The target is a bacterial peptide deformylase: MPKLLNIITHPNEILREKSVVIKKTDILKLEMKKLCEDMTLTMLEKDGVGLAAPQIGKNIRLAVVNTKSGPLHIFNPEIVKFSWTKEWGEEGCLSVPGVFGQVKRSKTIICNYTDKEGAPQSIEVSGLMARVFQHEIDHLDGILFIDKAKKIK

The starting binder is a nanobody: QVQLVESGGGLVQPGGSLRLSCAASGFTVSTYNLAWFRQAPGKEREGVSWLSAIGGITTYVDSVKDRFTISRHNANNTVYLQMNMLKPEDTAIYYCAAGTPFGAPRKEESYIYWGQGTQVTVSS

Numbering is sequential along each chain and follows no antibody scheme. The site has a largely nonpolar pocket bordered by target Val49, Glu91, Gly92 and the helix carrying Leu128, Arg131, Val132 and His135. Around it lie the target's charged Lys46, Asp47 and Glu90 and a loop bearing Leu94, Pro97 and Phe100. All structures and outcomes here are computed, with each verdict on binding drawn from a predicted interface score rather than a measurement.

The starting binder puts Phe102, from its CDR3 loop, into the pocket, with Ile54 of CDR2 alongside. Each mutant is made from and compared with the reference, meaning the best design so far.

Phe102Lys, Gly103Leu and Ile112Leu, all in CDR3, together score far below the starting reference. No reliable pose is predicted. The likeliest cause is the exchange of an aromatic ring for a positive charge near target Val49, Val132 and Arg131, although the other substitutions may contribute.

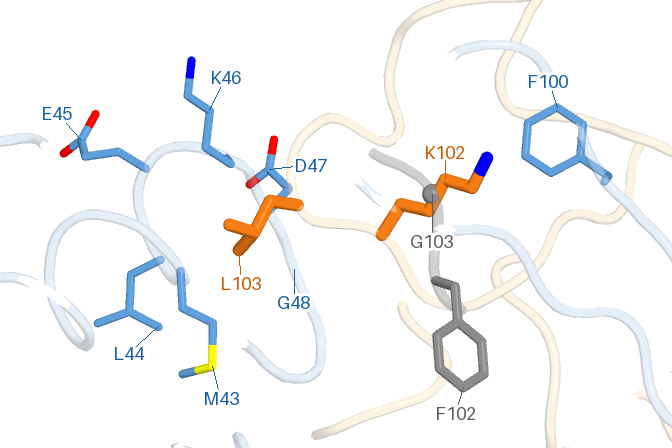
Phe102Lys and Gly103Leu are laid onto the earlier pose near target Asp47 and Phe100, with old side chains gray, new ones orange and target residues blue. These views use one predicted model apiece and draw its polar contacts as dashes; the text follows the consensus of the predictions, so the two can differ.

Ala104Asp, also in CDR3, scores far below the reference. The alanine rests against target Asp47, so an aspartate plausibly brings negative charges together. The mutant has no dependable pose in which to check this.

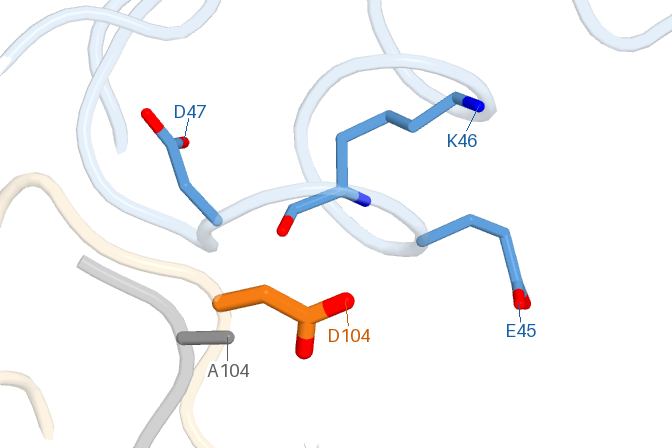
Ala104Asp is shown with target Glu45, Lys46 and Asp47.

Combining Ile54Ser with Tyr113Ser puts the score far below the reference. Binder Ile54 covers target Val49, Thr67 and Leu128, while binder Tyr113 hydrogen-bonds to target Glu90 and Gln102. Serine is probably too short for either job, and the mutant's placement becomes uncertain.

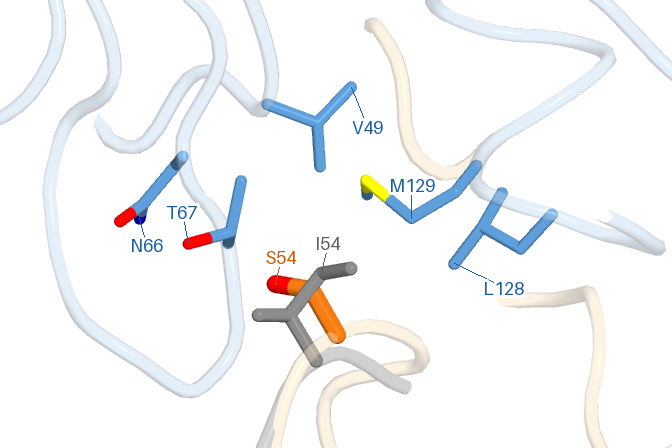
Ile54Ser is shown with target Val49, Thr67 and Leu128.

Pro101Ala scores above the reference and is carried forward. Alanine touches target Leu128 as proline does, while hydrogen bonds from binder Tyr32 to the target Glu90 backbone and from binder Tyr113 to target Gln102 disappear. These contacts do not explain the gain. Removing proline's ring may let the CDR3 backbone relax next to the pocket.

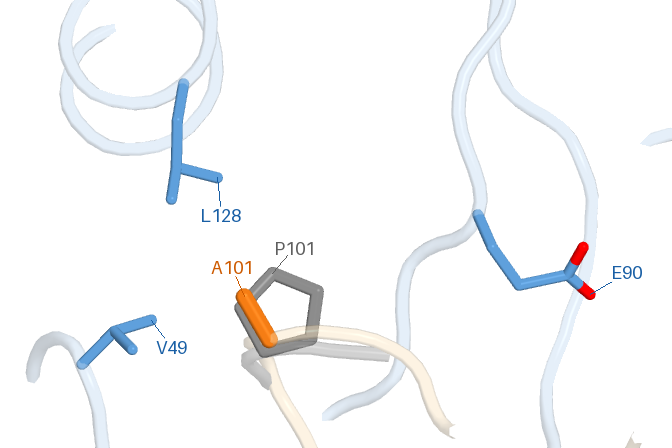
Pro101Ala is shown with target Val49, Glu90 and Leu128.

At the neighboring position, Thr100Ser scores above the reference and replaces it. Serine keeps the hydrogen bond to the target Glu90 backbone and the contact with target Phe100, but leaves target Glu91. Binder Tyr32 gains a hydrogen bond to target Glu90. The hydroxyl thus appears sufficient, and shedding the methyl group may ease the fit.

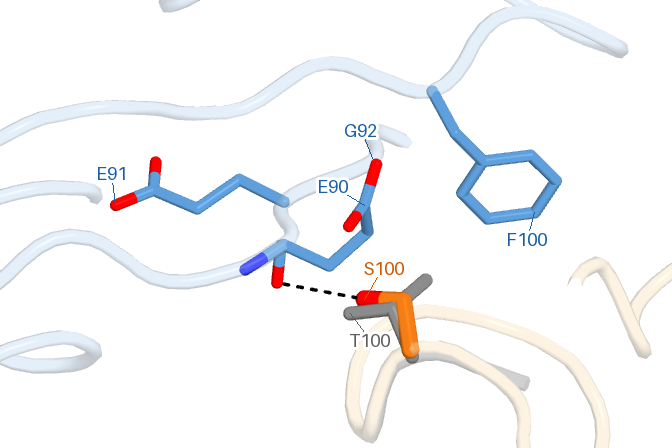
Thr100Ser is shown with target Glu90, Glu91 and Phe100.

Ala53Val with Ser100Ala scores far below this reference. In CDR2, valine presses against target Leu128, while binder Ile54 loses that contact. Binder Ala100 has no hydroxyl to offer the target Glu90 backbone, and binder Tyr32 loses its hydrogen bonds too. Either substitution could be responsible.

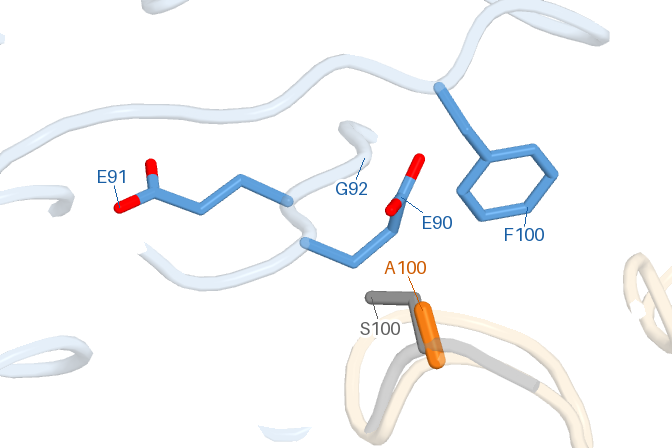
Ser100Ala is shown with target Glu90, Gly92 and Phe100.

Ala104Asp, now in a binder carrying Ser100 and Ala101, again scores far below the reference. This time the model places the new carboxylate close to target Asp47, which supports repulsion as the cause in this pose. Binder Tyr32 also gives up its hydrogen bond to target Glu90.

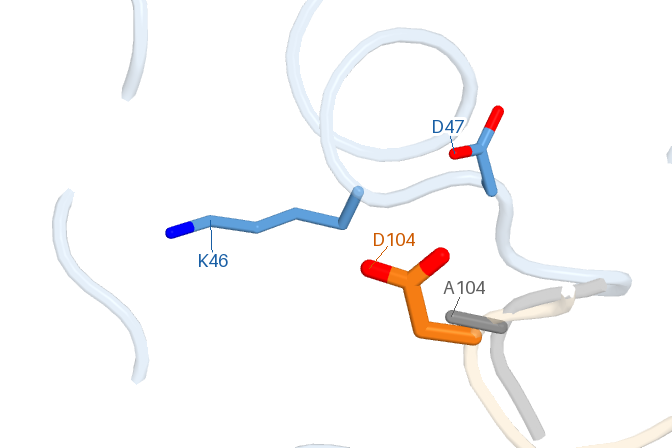
Ala104Asp is shown with target Lys46 and Asp47.

Pro105Arg and Ile112Leu together score above the reference, and both are kept. Where proline simply leans on target Asp47, arginine forms a salt bridge with it and adds a hydrogen bond from its own backbone, which proline cannot donate. Binder Ala104 eases away from that aspartate. Leucine preserves isoleucine's contacts with target Glu90 and Phe100, so the new chemistry lies at the arginine, though the pair is not tested separately.

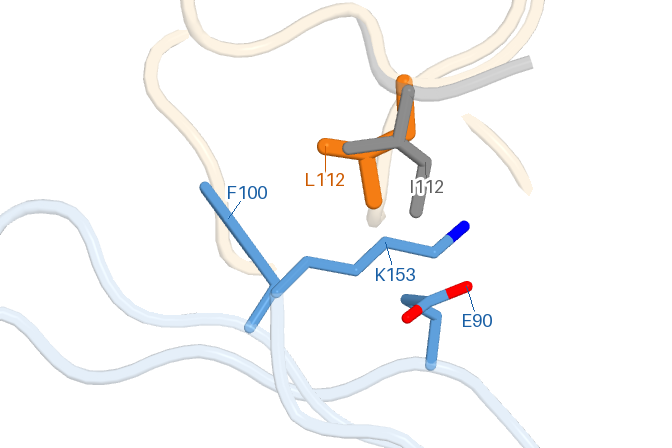
Ile112Leu is shown with target Glu90, Phe100 and Lys153.

The mutant with Ile54Phe and Ser100Ile scores far below the reference. The larger CDR2 side chain trades target Val49 and Thr67 for Asn66, Met129 and Val132. Binder Ile100 lacks serine's hydrogen bond, and binder Tyr32 and Leu112 come away from target Glu90. Extra bulk at either position may unseat the loops.

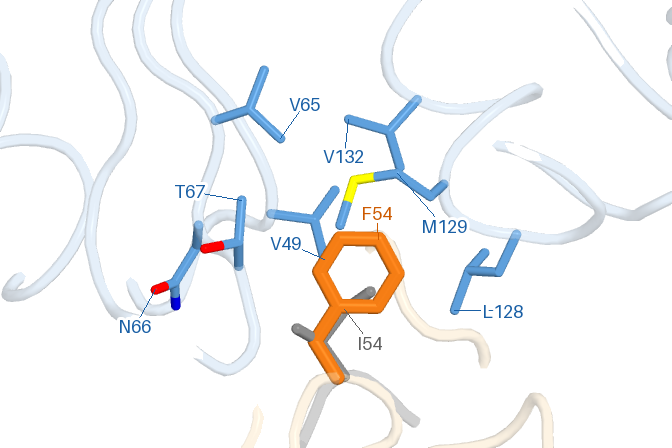
Ile54Phe is shown with target Val49, Asn66, Leu128 and Met129.

Phe102Tyr alone drops the score far below the reference. The ring still meets target Val49, Glu91, Gly92 and His135, but loses Arg131 and Val132. Since the only addition is a hydroxyl, the pocket seems to lack either room or a polar partner for it.

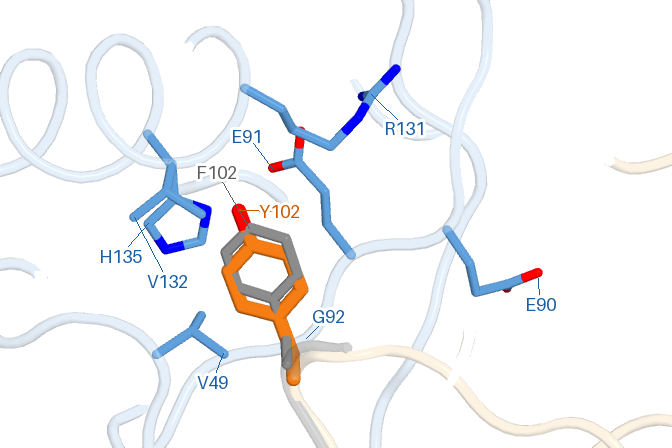
Phe102Tyr is shown with target Val49, Arg131, Val132 and His135.

Tyr32Phe, Phe102Tyr and Ala104Ile jointly score far below the reference. The pocket tyrosine again misses target Val132, and Phe32 in the binder's CDR1 loses its hold on target Glu90. Binder Ser100 and Tyr113 lose their hydrogen bonds to that same residue. The isoleucine's contact with target Asp47 apparently cannot compensate.

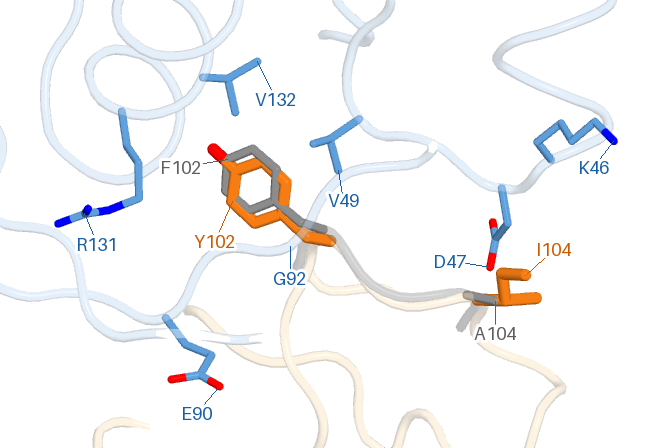
Phe102Tyr and Ala104Ile are shown with target Asp47, Val49 and Val132.

With Ala53Ile, Gly103Phe and Ala104Asn, the score falls far below the reference. Small residues that only graze the surface give way to fuller contacts: isoleucine with target Leu128, phenylalanine with target Glu91, Gly92 and Phe100, and asparagine with target Asp47. Added contact does not explain the loss, but crowding or the removal of glycine's flexibility might.

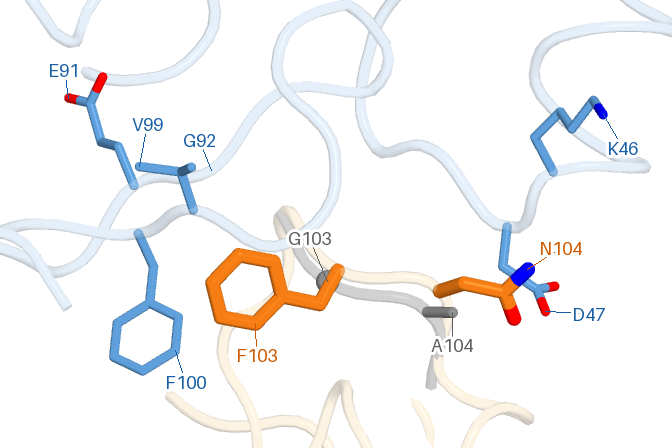
Gly103Phe and Ala104Asn are shown with target Asp47, Glu91 and Phe100.

Tyr32Lys with Phe102His scores far below the reference. Lysine could in principle pair with target Glu90, which the tyrosine touches, but no trustworthy pose emerges. Histidine is smaller and more polar than phenylalanine and probably suits the pocket poorly.

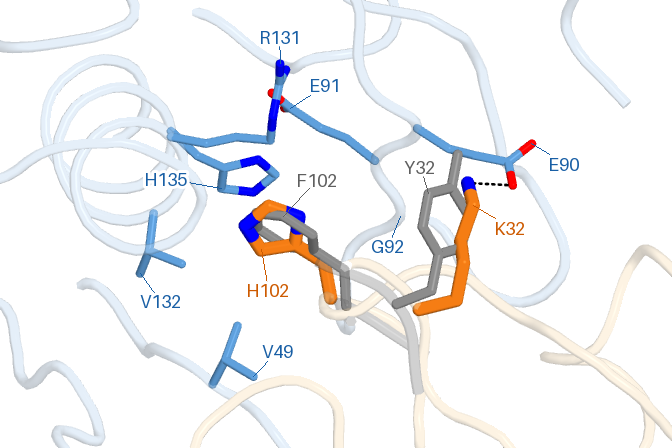
Phe102His and Tyr32Lys are shown with target Glu90, Val132 and His135.

Ser110Tyr, farther along CDR3, scores below the reference. Serine only brushes target Phe100, whereas tyrosine lies against it. This aromatic contact looks reasonable and leaves the decline unexplained.

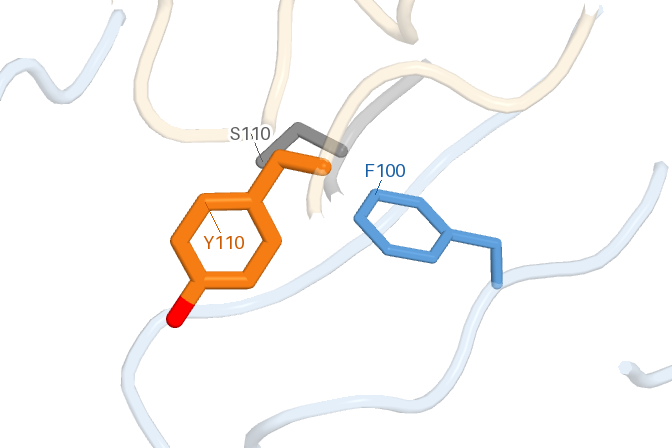
Ser110Tyr is shown with target Phe100.

Ser100Thr and Arg105Pro restore two starting residues, and the mutant scores below the reference. Threonine keeps the hydrogen bond to the target Glu90 backbone, but proline surrenders the salt bridge and hydrogen bond to target Asp47. Binder Tyr32 and Leu112 also slip off target Glu90. The result agrees with the earlier gains in the opposite direction.

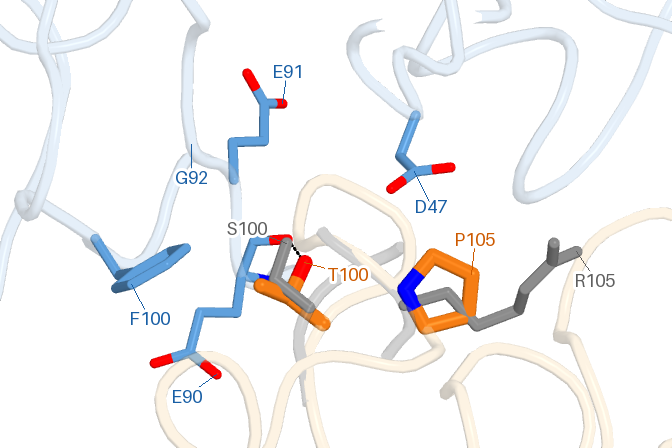
Ser100Thr and Arg105Pro are shown with target Asp47, Glu90 and Phe100.

Asn33Ile, Ala104Asp and Ser110Tyr together score above the reference, and all are carried forward. In CDR1, isoleucine reaches target Asp47, where asparagine has no lasting contact. Binder Asp104 now forms a salt bridge with target Lys46. Binder Tyr110 lies against target Leu94 and Pro97 and hydrogen-bonds to the backbone of that leucine. Meanwhile, binder Ser100 moves its hydrogen bond from the backbone of target Glu90 to that of Gly92.

Two of these substitutions lower the score when made alone. Here the binder appears to settle differently, giving each a new partner. Binder Ile33 may promote the shift, and binder Arg105, absent from the earlier Ala104Asp mutants, may offset the charge of target Asp47. Neither idea is tested in isolation.

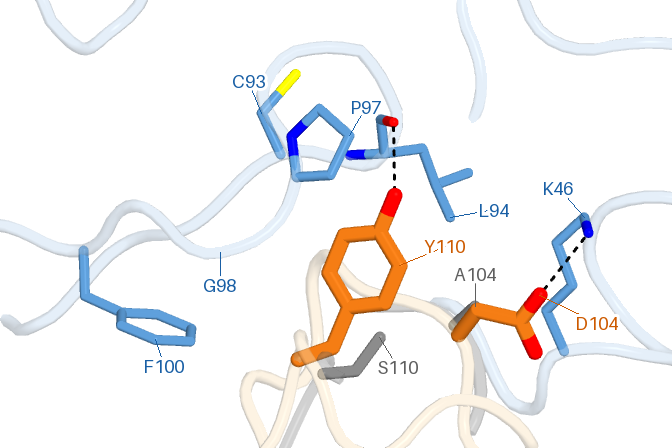
Ser110Tyr and Ala104Asp are shown with target Lys46, Leu94 and Pro97, with the old binder laid onto the new pose.

Ile54Thr, Asp104Tyr and Arg105Glu give a score far below the new reference. They remove the charges that pair with target Lys46 and Asp47 and shrink the nonpolar side chain over target Val49, Leu128 and Met129. The glutamate may also repel target Asp47, but the pose is too uncertain to tell.

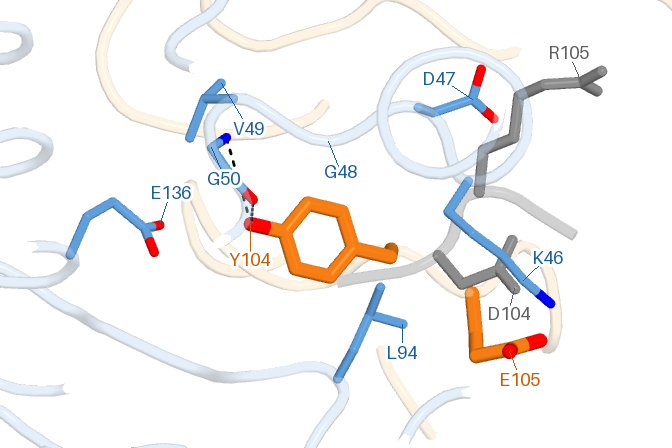
Asp104Tyr and Arg105Glu are shown with target Lys46, Asp47 and Val49.

Thr31Asn with Phe102Met scores below the reference. The CDR1 threonine has no stable contact, and asparagine only skims target Leu128. Methionine still reaches target Arg131, Val132 and His135 and adds a backbone hydrogen bond to Cys93, but loses Val49 and Gly92. Binder Ala101 also loses its backbone hydrogen bond with target Val49. A flexible nonpolar chain seems only a partial substitute for the ring.

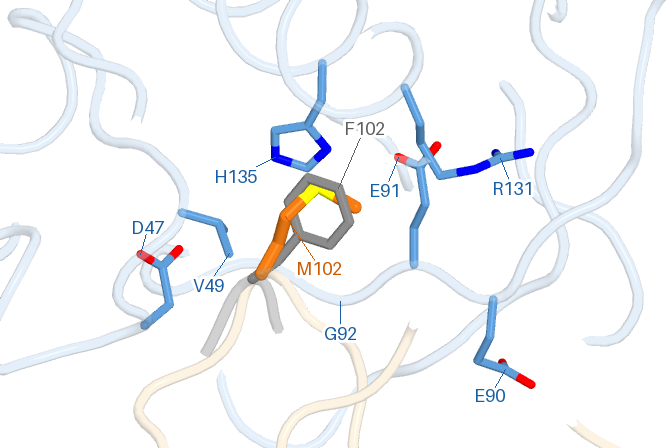
Phe102Met is shown with target Val49, Gly92, Arg131 and His135.

The best design overall carries Asn33Ile, Thr100Ser, Pro101Ala, Ala104Asp, Pro105Arg, Ser110Tyr and Ile112Leu. It scores far above the start, and its interface is predicted with confidence.

Its sequence is: QVQLVESGGGLVQPGGSLRLSCAASGFTVSTYILAWFRQAPGKEREGVSWLSAIGGITTYVDSVKDRFTISRHNANNTVYLQMNMLKPEDTAIYYCAAGSAFGDRRKEEYYLYWGQGTQVTVSS

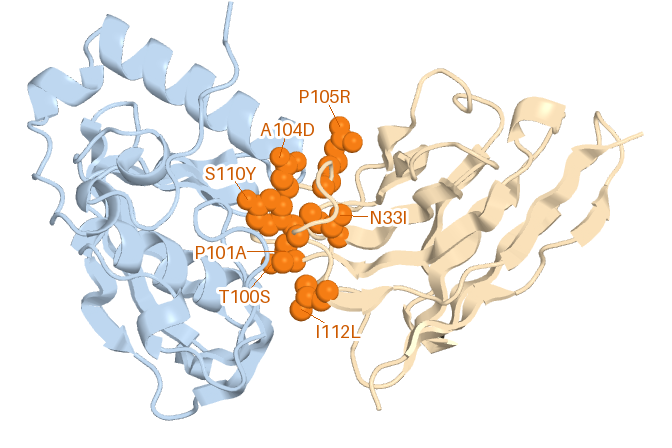
The whole final complex is shown with the target pale blue, the binder pale orange and side chains that differ from the start as orange spheres.

The predictions favor a binder anchored by phenylalanine at position 102, in the pocket between target Val49, Val132 and His135. Beside it they prefer a small hydroxyl-bearing serine at binder position 100 and alanine at 101, both of which hydrogen-bond to the target backbone. Binder Ile54 covers the surface around target Leu128, and binder Leu112 meets target Glu90 and Phe100, although neither position is varied alone. At the rim, the favored arrangement pairs binder Arg105 with target Asp47 and binder Asp104 with target Lys46, and lays binder Tyr110 against target Leu94 and Pro97. Binder Asp104 and Tyr110 are favored only as a set with Ile33.

The same predictions argue against polar or charged side chains in the pocket and against an unpaired acid next to target Asp47. More tentatively, since the evidence comes from combined substitutions, they also disfavor losing the hydroxyl at binder position 100 and adding bulk at binder positions 53 and 103.